Reading a nanobody interface against an ArsR family regulator

The starting design is a nanobody (VHH) of 113 residues that sits against an ArsR family DNA-binding transcriptional regulator from Actinomycetes, possibly a single domain of it. All structures and changes in binding here come from computation, not from measurement.

Target sequence: MADLQEVLRAVADPARRRVLELLRSGGASAGELSRATGLSPSALSYHLVKLKEAGLVREDKQGRFVFYHLNLTVLEDAAVWFAGFAGRGGDGHE

Starting binder, numbered sequentially rather than by an antibody scheme: DVQLQASGGGSVQAGGSLRLSCVASQNLDSIVMVGWYRQVPGSQRERVALIDGDETDYAGSVEGRFTISRDNAKNSIYLQMNNLKPEDSAVYYCRAADNQFYWGQGTQVTVSS

The binder's CDR3 lies across the target's helices, with Phe101 against target Leu22, Ala28, Glu32 and Ala36, and Arg95 in a salt bridge with target Glu32. CDR1 covers target Arg35, while CDR2 rests on the strand residues Phe65 and Phe67. The binder's framework residues Tyr37 and Trp103 hydrogen-bond to target Gly27 and Ser25, respectively.

Each mutant carries replacements in the binder and is built on, and compared with, the incumbent, the best design so far.

Mutant 1. Does Asn99Asp/Gln100Thr in CDR3 raise predicted binding? Result: It does, and the mutant becomes the incumbent. Gln100 only grazes the target, whereas Thr100 hydrogen-bonds to target Arg18. Asp99 keeps the backbone hydrogen bond to that arginine. Binder Asp98 gains a salt bridge with target Arg35, which binder Val32 leaves. Added polar contacts and negative charge plausibly suit these arginines, though neither replacement can be credited alone.

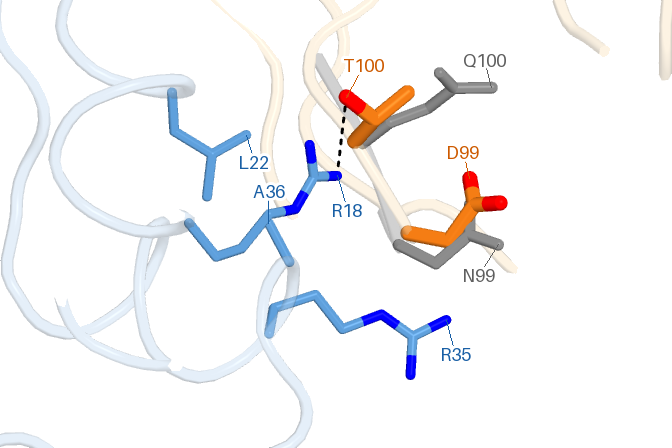
Asn99Asp/Gln100Thr near target Arg18, Arg35 and Ala36, with old side chains gray, new ones orange and target residues blue. Here and below, any dashes link polar atoms that lie close in one sampled model; the discussion ignores those that don't recur across predictions.

Mutant 2. Which is predicted to bind more tightly, the CDR3 mutant Arg95Gln/Ala97Thr/Thr100Ser or the incumbent? Result: The incumbent, by far. Neutral Gln95 gives up the salt bridge with target Glu32 and the hydrogen bond to the target's Gly27 backbone. Ser100 still bonds to target Arg18, and Thr97 touches more of the helix than alanine does, so the lost arginine is the likeliest cause.

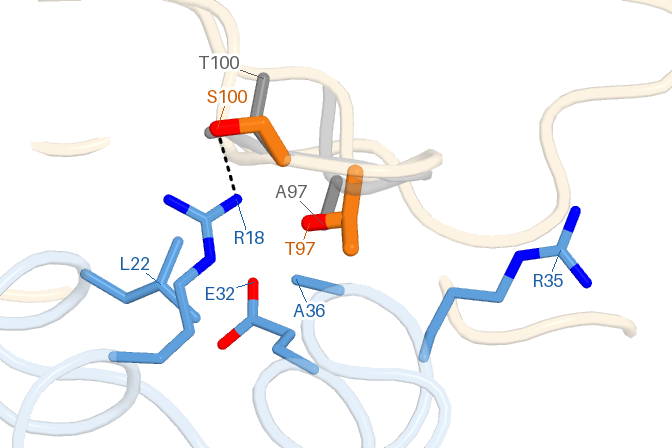
Ala97Thr and Thr100Ser near target Arg18, Glu32, Arg35 and Ala36.

Mutant 3. What is the call on Thr56Ile/Asp57Asn/Ala97Val: keep, cut or indifferent? Result: Keep; predicted binding improves, making this the incumbent. In CDR3, Val97 extends alanine's packing from target Glu32 to Arg35. In CDR2, Asn57 keeps target Phe65 and trades Arg64 for Phe67, while Ile56 makes no lasting contact. Better packing may outweigh the hydrogen bonds lost to the target backbone at Gly27, Ala36 and Arg64.

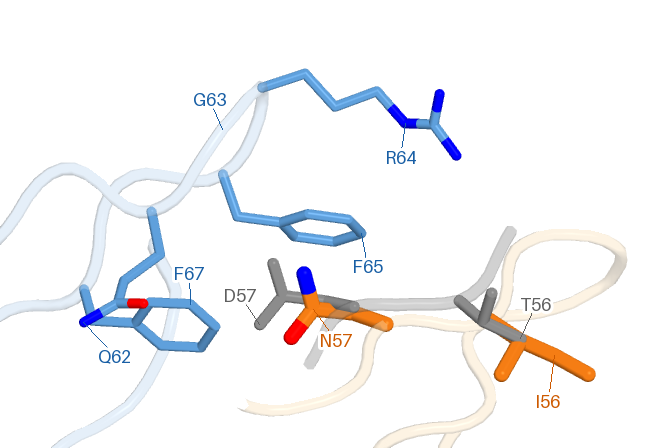
Asp57Asn and Thr56Ile near target Arg64, Phe65 and Phe67.

Mutant 4. What consequence does Asp99Gly/Phe101Leu in CDR3 have for binding? Result: Predicted binding becomes much weaker. Leu101 retains target Leu22 and Ala36 but misses Ala28, Glu32 and Leu33, which the phenyl ring reaches. Gly99 loses the hydrogen bond to target Arg18, and binder Asp98 loses its salt bridge. An underfilled pocket and a floppier loop may both contribute.

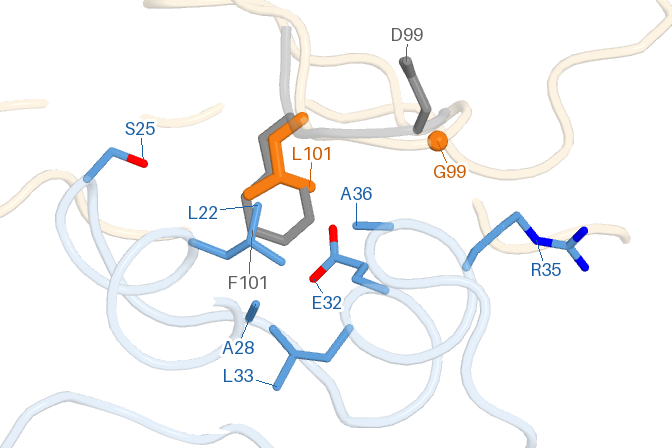
Phe101Leu and Asp99Gly near target Leu22, Ala28, Glu32, Leu33 and Ala36.

Mutant 5. Is the CDR3 mutant Asp98Phe/Asp99Gly/Phe101Tyr expected to bind more tightly than the incumbent? Result: No; predicted binding is far weaker, with no reliable placement on the target. The mutant removes two negative charges near target Arg18 and Arg35 and adds a hydroxyl to a ring in mostly nonpolar surroundings. Their separate effects cannot be read.

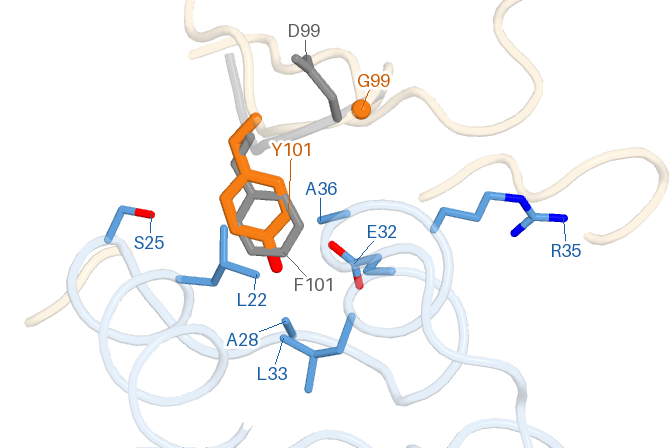
Phe101Tyr and Asp99Gly near target Leu22, Ala28, Arg35 and Ala36.

Mutant 6. Does Val97Tyr/Phe101Leu in CDR3 raise predicted binding? Result: It doesn't; it lowers it sharply and leaves the binder's position uncertain. Tyrosine may be too bulky where Val97 fits against target Glu32 and Arg35, and leucine may again fill the phenylalanine's place poorly.

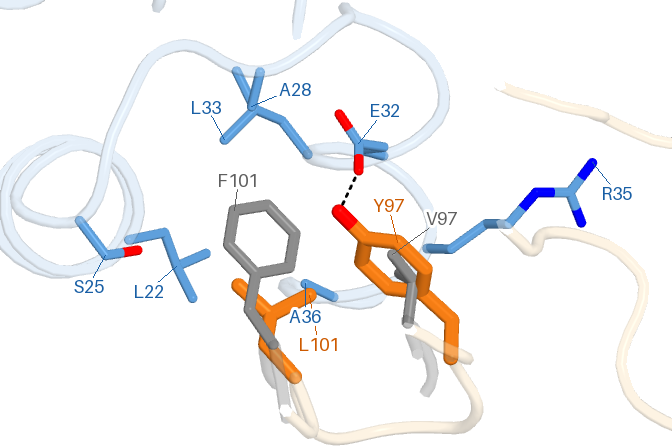
Phe101Leu and Val97Tyr near target Leu22, Glu32, Arg35 and Ala36.

Mutant 7. Between Met33Asn/Asp98Glu/Asp99Tyr and the incumbent, which is modelled as the tighter binder? Result: The incumbent, by a wide margin. In CDR1, Asn33 hydrogen-bonds to target Glu32 but drops methionine's packing on Gly31 and Arg35. In CDR3, Glu98 and Tyr99 only skim the surface, losing the salt bridge to target Arg35 and the hydrogen bond to Arg18. Binder Asp52 pairs with Arg35 instead, apparently without making up the loss.

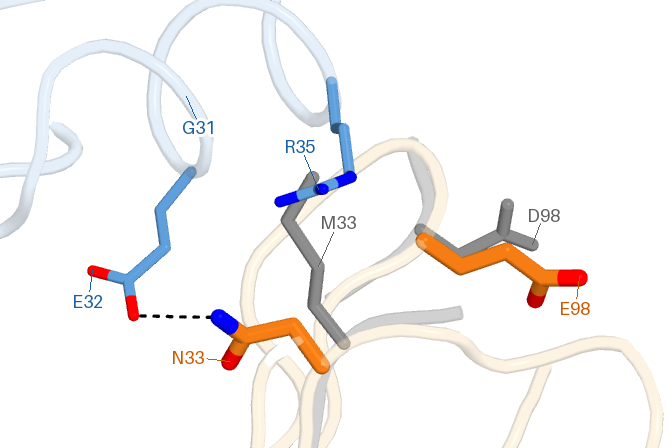
Met33Asn and Asp98Glu near target Gly31, Glu32 and Arg35.

Mutant 8. Should Met33Glu in CDR1 be kept, cut or regarded with indifference? Result: Kept; computed binding improves, and this is the new incumbent. Glutamate preserves methionine's packing on target Glu32 and Arg35 and takes over the Arg35 salt bridge from binder Asp98. Binder Val32, Glu55 and Val97 also gain packing. This lone replacement earns the credit, probably by combining reach with a complementary charge.

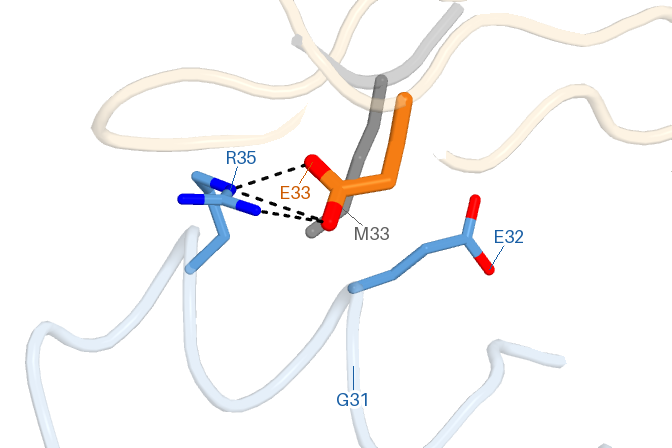
Met33Glu near target Gly31, Glu32 and Arg35.

Mutant 9. What does Phe101Tyr in CDR3 do to binding? Result: Predicted binding becomes far weaker, and no dependable complex emerges. The only addition is a hydroxyl. The pocket formed by target Leu22, Ala28, Glu32 and Ala36 may lack either room or a hydrogen-bonding partner for it.

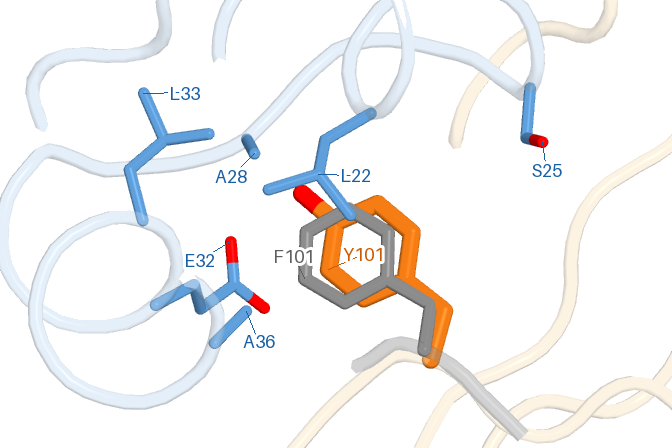
Phe101Tyr near target Leu22, Ala28, Glu32 and Ala36.

Mutant 10. Does Leu50Tyr/Tyr58Ser/Arg95Pro hold the target more tightly than the incumbent? Result: No; predicted binding is much weaker and the docking is unresolved. Proline in CDR3 cannot form the salt bridge with target Glu32. In CDR2, tyrosine may crowd the spot where Leu50 meets target Glu32, Phe65 and Phe67, whereas Tyr58 has little contact to lose.

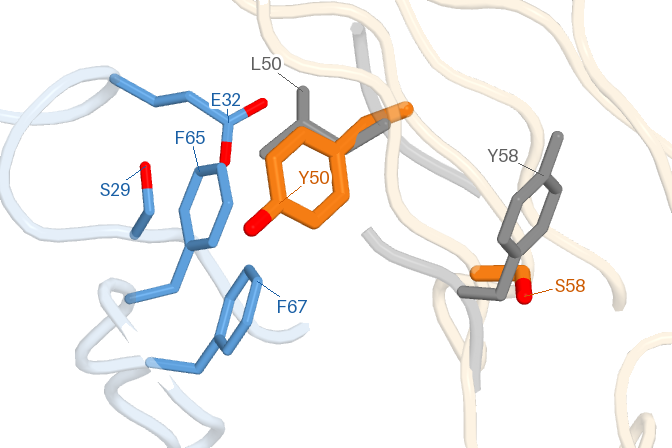
Leu50Tyr and Tyr58Ser, overlaid on the incumbent's pose, near target Glu32, Phe65 and Phe67.

Mutant 11. Does Val32Asp/Asp99Asn raise predicted binding? Result: It doesn't; it lowers it. In CDR1, Asp32 replaces valine's packing on target Arg35 with a salt bridge. In CDR3, Asn99 makes a backbone hydrogen bond to target Arg18, which Asp99 by now only brushes. Both look helpful, so the contacts do not explain the decline.

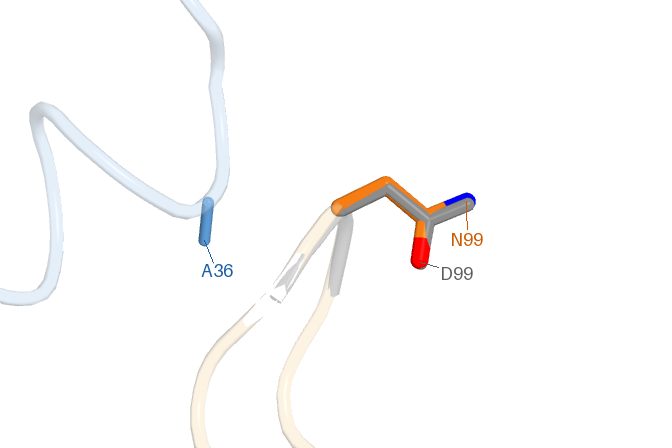
Asp99Asn near target Ala36.

Mutant 12. Which should bind more tightly, the CDR3 mutant Asp99Gln/Thr100Leu/Phe101Leu or the incumbent? Result: The incumbent is predicted to, by far, and the mutant cannot be placed with confidence. Leu100 has no hydroxyl to offer target Arg18, Gln99 removes a nearby negative charge, and Leu101 lacks the ring that lies against target Leu22. Any of these could matter.

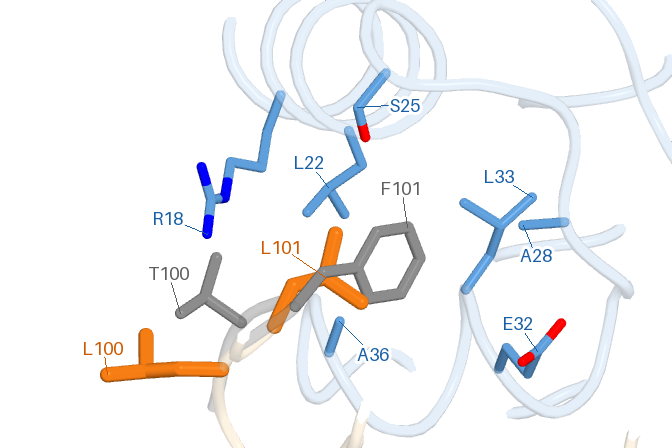
Phe101Leu and Thr100Leu, overlaid on the incumbent's pose, near target Arg18, Leu22 and Ala36.

Mutant 13. Keep, cut or indifferent for Ile56Phe/Asn57Met in CDR2? Result: Cut; predicted binding worsens. Phe56, like isoleucine, hardly reaches target Phe65. Met57 keeps asparagine's packing on target Phe65 and Phe67 and adds Gln62, while binder Val97 slips off target Ala36. The contacts give no clear reason, but added hydrophobic bulk brings no benefit in this pair.

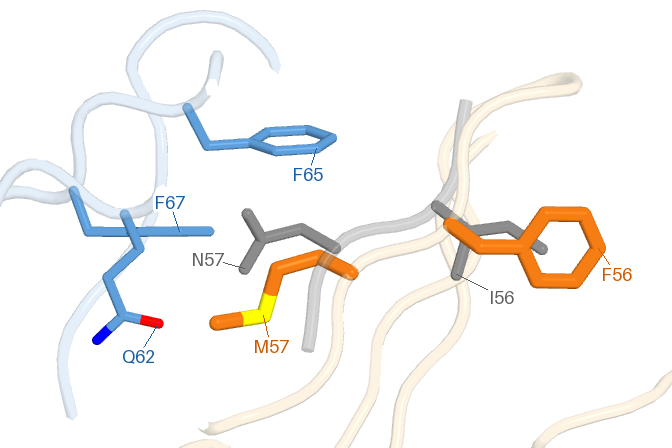
Asn57Met and Ile56Phe near target Gln62, Phe65 and Phe67.

Mutant 14. How does Phe101Val in CDR3 affect binding? Result: Predicted binding drops steeply, with no trustworthy pose. Valine is nonpolar but probably too short to span the space between target Leu22, Ala28 and Ala36. Together with the tyrosine result, this suggests that the pocket selects for shape as well as hydrophobicity.

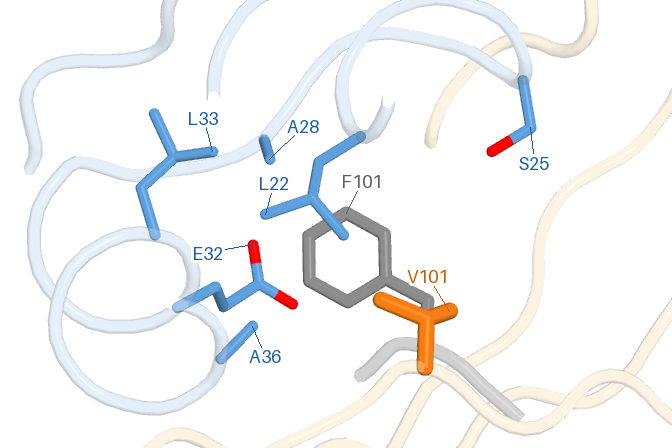
Phe101Val, overlaid on the incumbent's pose, near target Leu22, Ala28 and Ala36.

Mutant 15. Is Asp52Trp/Arg95Ala expected to bind more tightly than the incumbent? Result: No; computed binding is far weaker, and the arrangement is uncertain. Ala95 in CDR3 removes the charge that pairs with target Glu32. Trp52 in CDR2 puts a large ring where a small aspartate rests on target Phe65. Lost pairing and crowding are both plausible.

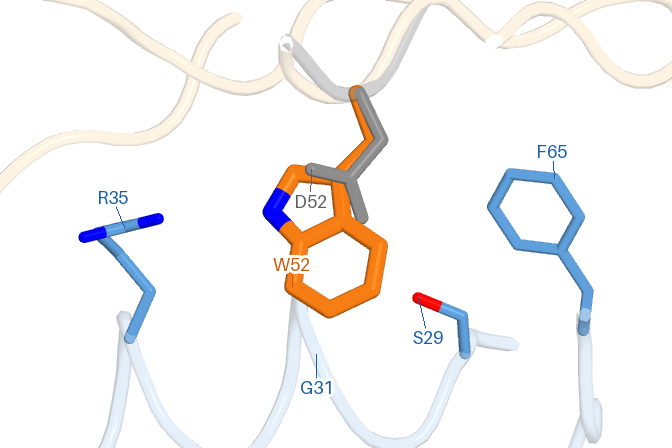
Asp52Trp, overlaid on the incumbent's pose, near target Gly31, Arg35 and Phe65.

Mutant 16. Does Asn57Ser/Asp99Trp raise predicted binding? Result: It doesn't; it lowers it greatly. The shorter Ser57 in CDR2 keeps target Phe65 but loses Phe67. Trp99 in CDR3 gains a backbone hydrogen bond to target Arg18 while removing a negative charge nearby. These modest contact changes only partly account for so large a drop.

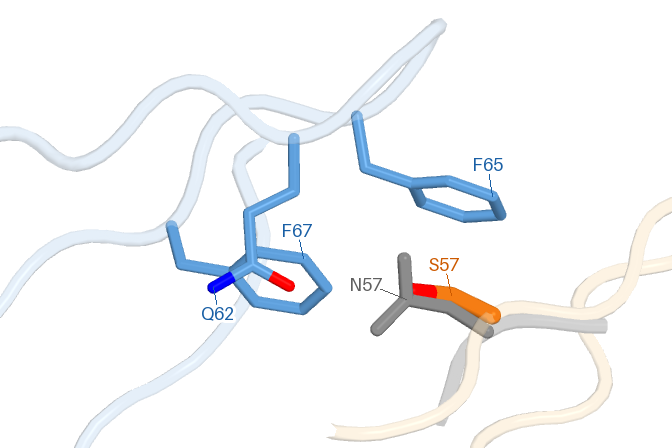
Asn57Ser near target Gln62, Phe65 and Phe67.

Mutant 17. Which is predicted to be the stronger binder, Ile56Tyr/Phe101Asp or the incumbent? Result: The incumbent, by a long way; the mutant finds no convincing pose. Position 56 in CDR2 is peripheral, so suspicion falls on Asp101 in CDR3. It would put a small, negative side chain in a largely nonpolar pocket beside the target's own negative Glu32.

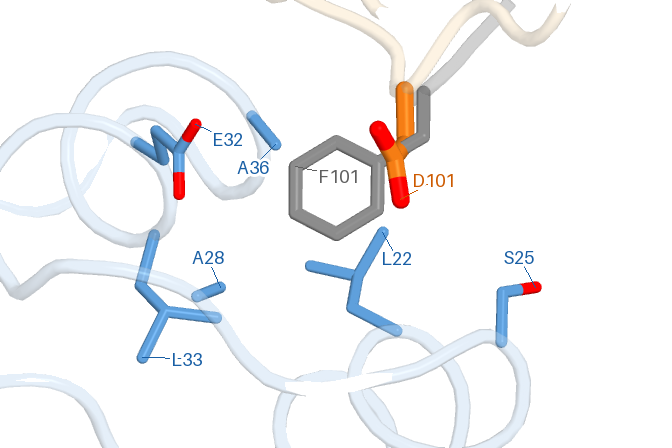
Phe101Asp near target Leu22, Ala28, Glu32 and Ala36.

Mutant 18. What is the verdict on Leu50Ile/Val97Ser/Asp98Val: keep, cut or indifferent? Result: Cut; predicted binding worsens greatly. Ile50 in CDR2 holds target Phe65 and Phe67 but loses Glu32. In CDR3, Ser97 hydrogen-bonds to target Glu32 but abandons Arg35 and Ala36, and Val98 stays marginal. Binder Tyr37 loses its bond to target Gly27, and binder Glu33 comes close to the like-charged target Glu32. These changes seem to outweigh a new salt bridge from binder Asp52 to target Arg35.

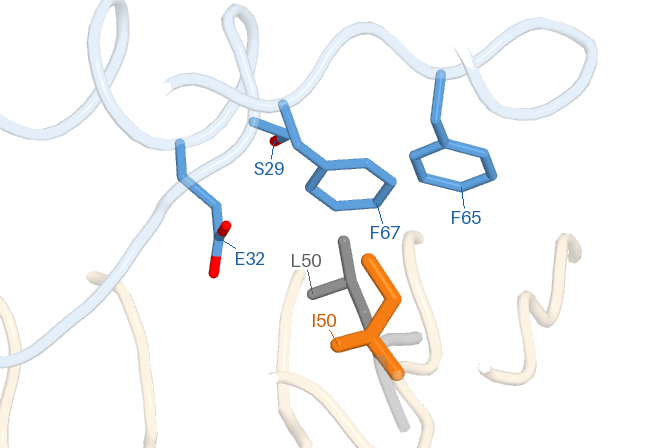
Leu50Ile near target Glu32, Phe65 and Phe67.

The best design overall is mutant 8, carrying Met33Glu/Thr56Ile/Asp57Asn/Ala97Val/Asn99Asp/Gln100Thr. It is predicted to bind far better than the starting design, with a confidently modelled interface.

Final sequence: DVQLQASGGGSVQAGGSLRLSCVASQNLDSIVEVGWYRQVPGSQRERVALIDGDEINYAGSVEGRFTISRDNAKNSIYLQMNNLKPEDSAVYYCRAVDDTFYWGQGTQVTVSS

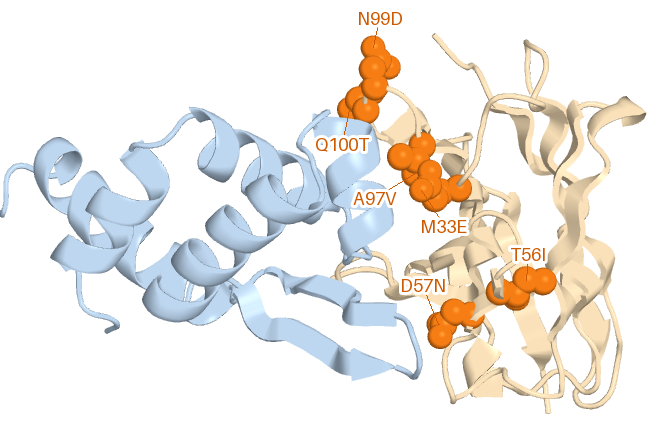
The whole final complex, with the target pale blue, the binder pale orange and side chains that differ from the start as orange spheres.

The predictions favor a binder that puts phenylalanine at position 101, against target Leu22, Ala28, Glu32 and Ala36. Tyrosine or valine there is enough on its own to cause a large predicted loss. Around this anchor they favor complementary charges: binder Glu33 facing target Arg35 and binder Arg95 facing target Glu32, although Arg95 is only ever replaced alongside other residues.

With less certainty, because the replacements come in groups, they favor compact, nonpolar Val97 on the helix, a small hydrogen-bonding residue such as Thr100 near target Arg18, and aspartate at 99. Binder Leu50 and Asn57 cover target Phe65 and Phe67, supported by the untested framework contacts of Tyr37 and Trp103.

The predictions argue against altering the ring at 101, removing the positive charge at 95, or bringing bulky aromatics into positions 50, 52, 97 or 99. They also caution against trusting a new hydrogen bond or salt bridge by itself, especially when it displaces existing packing.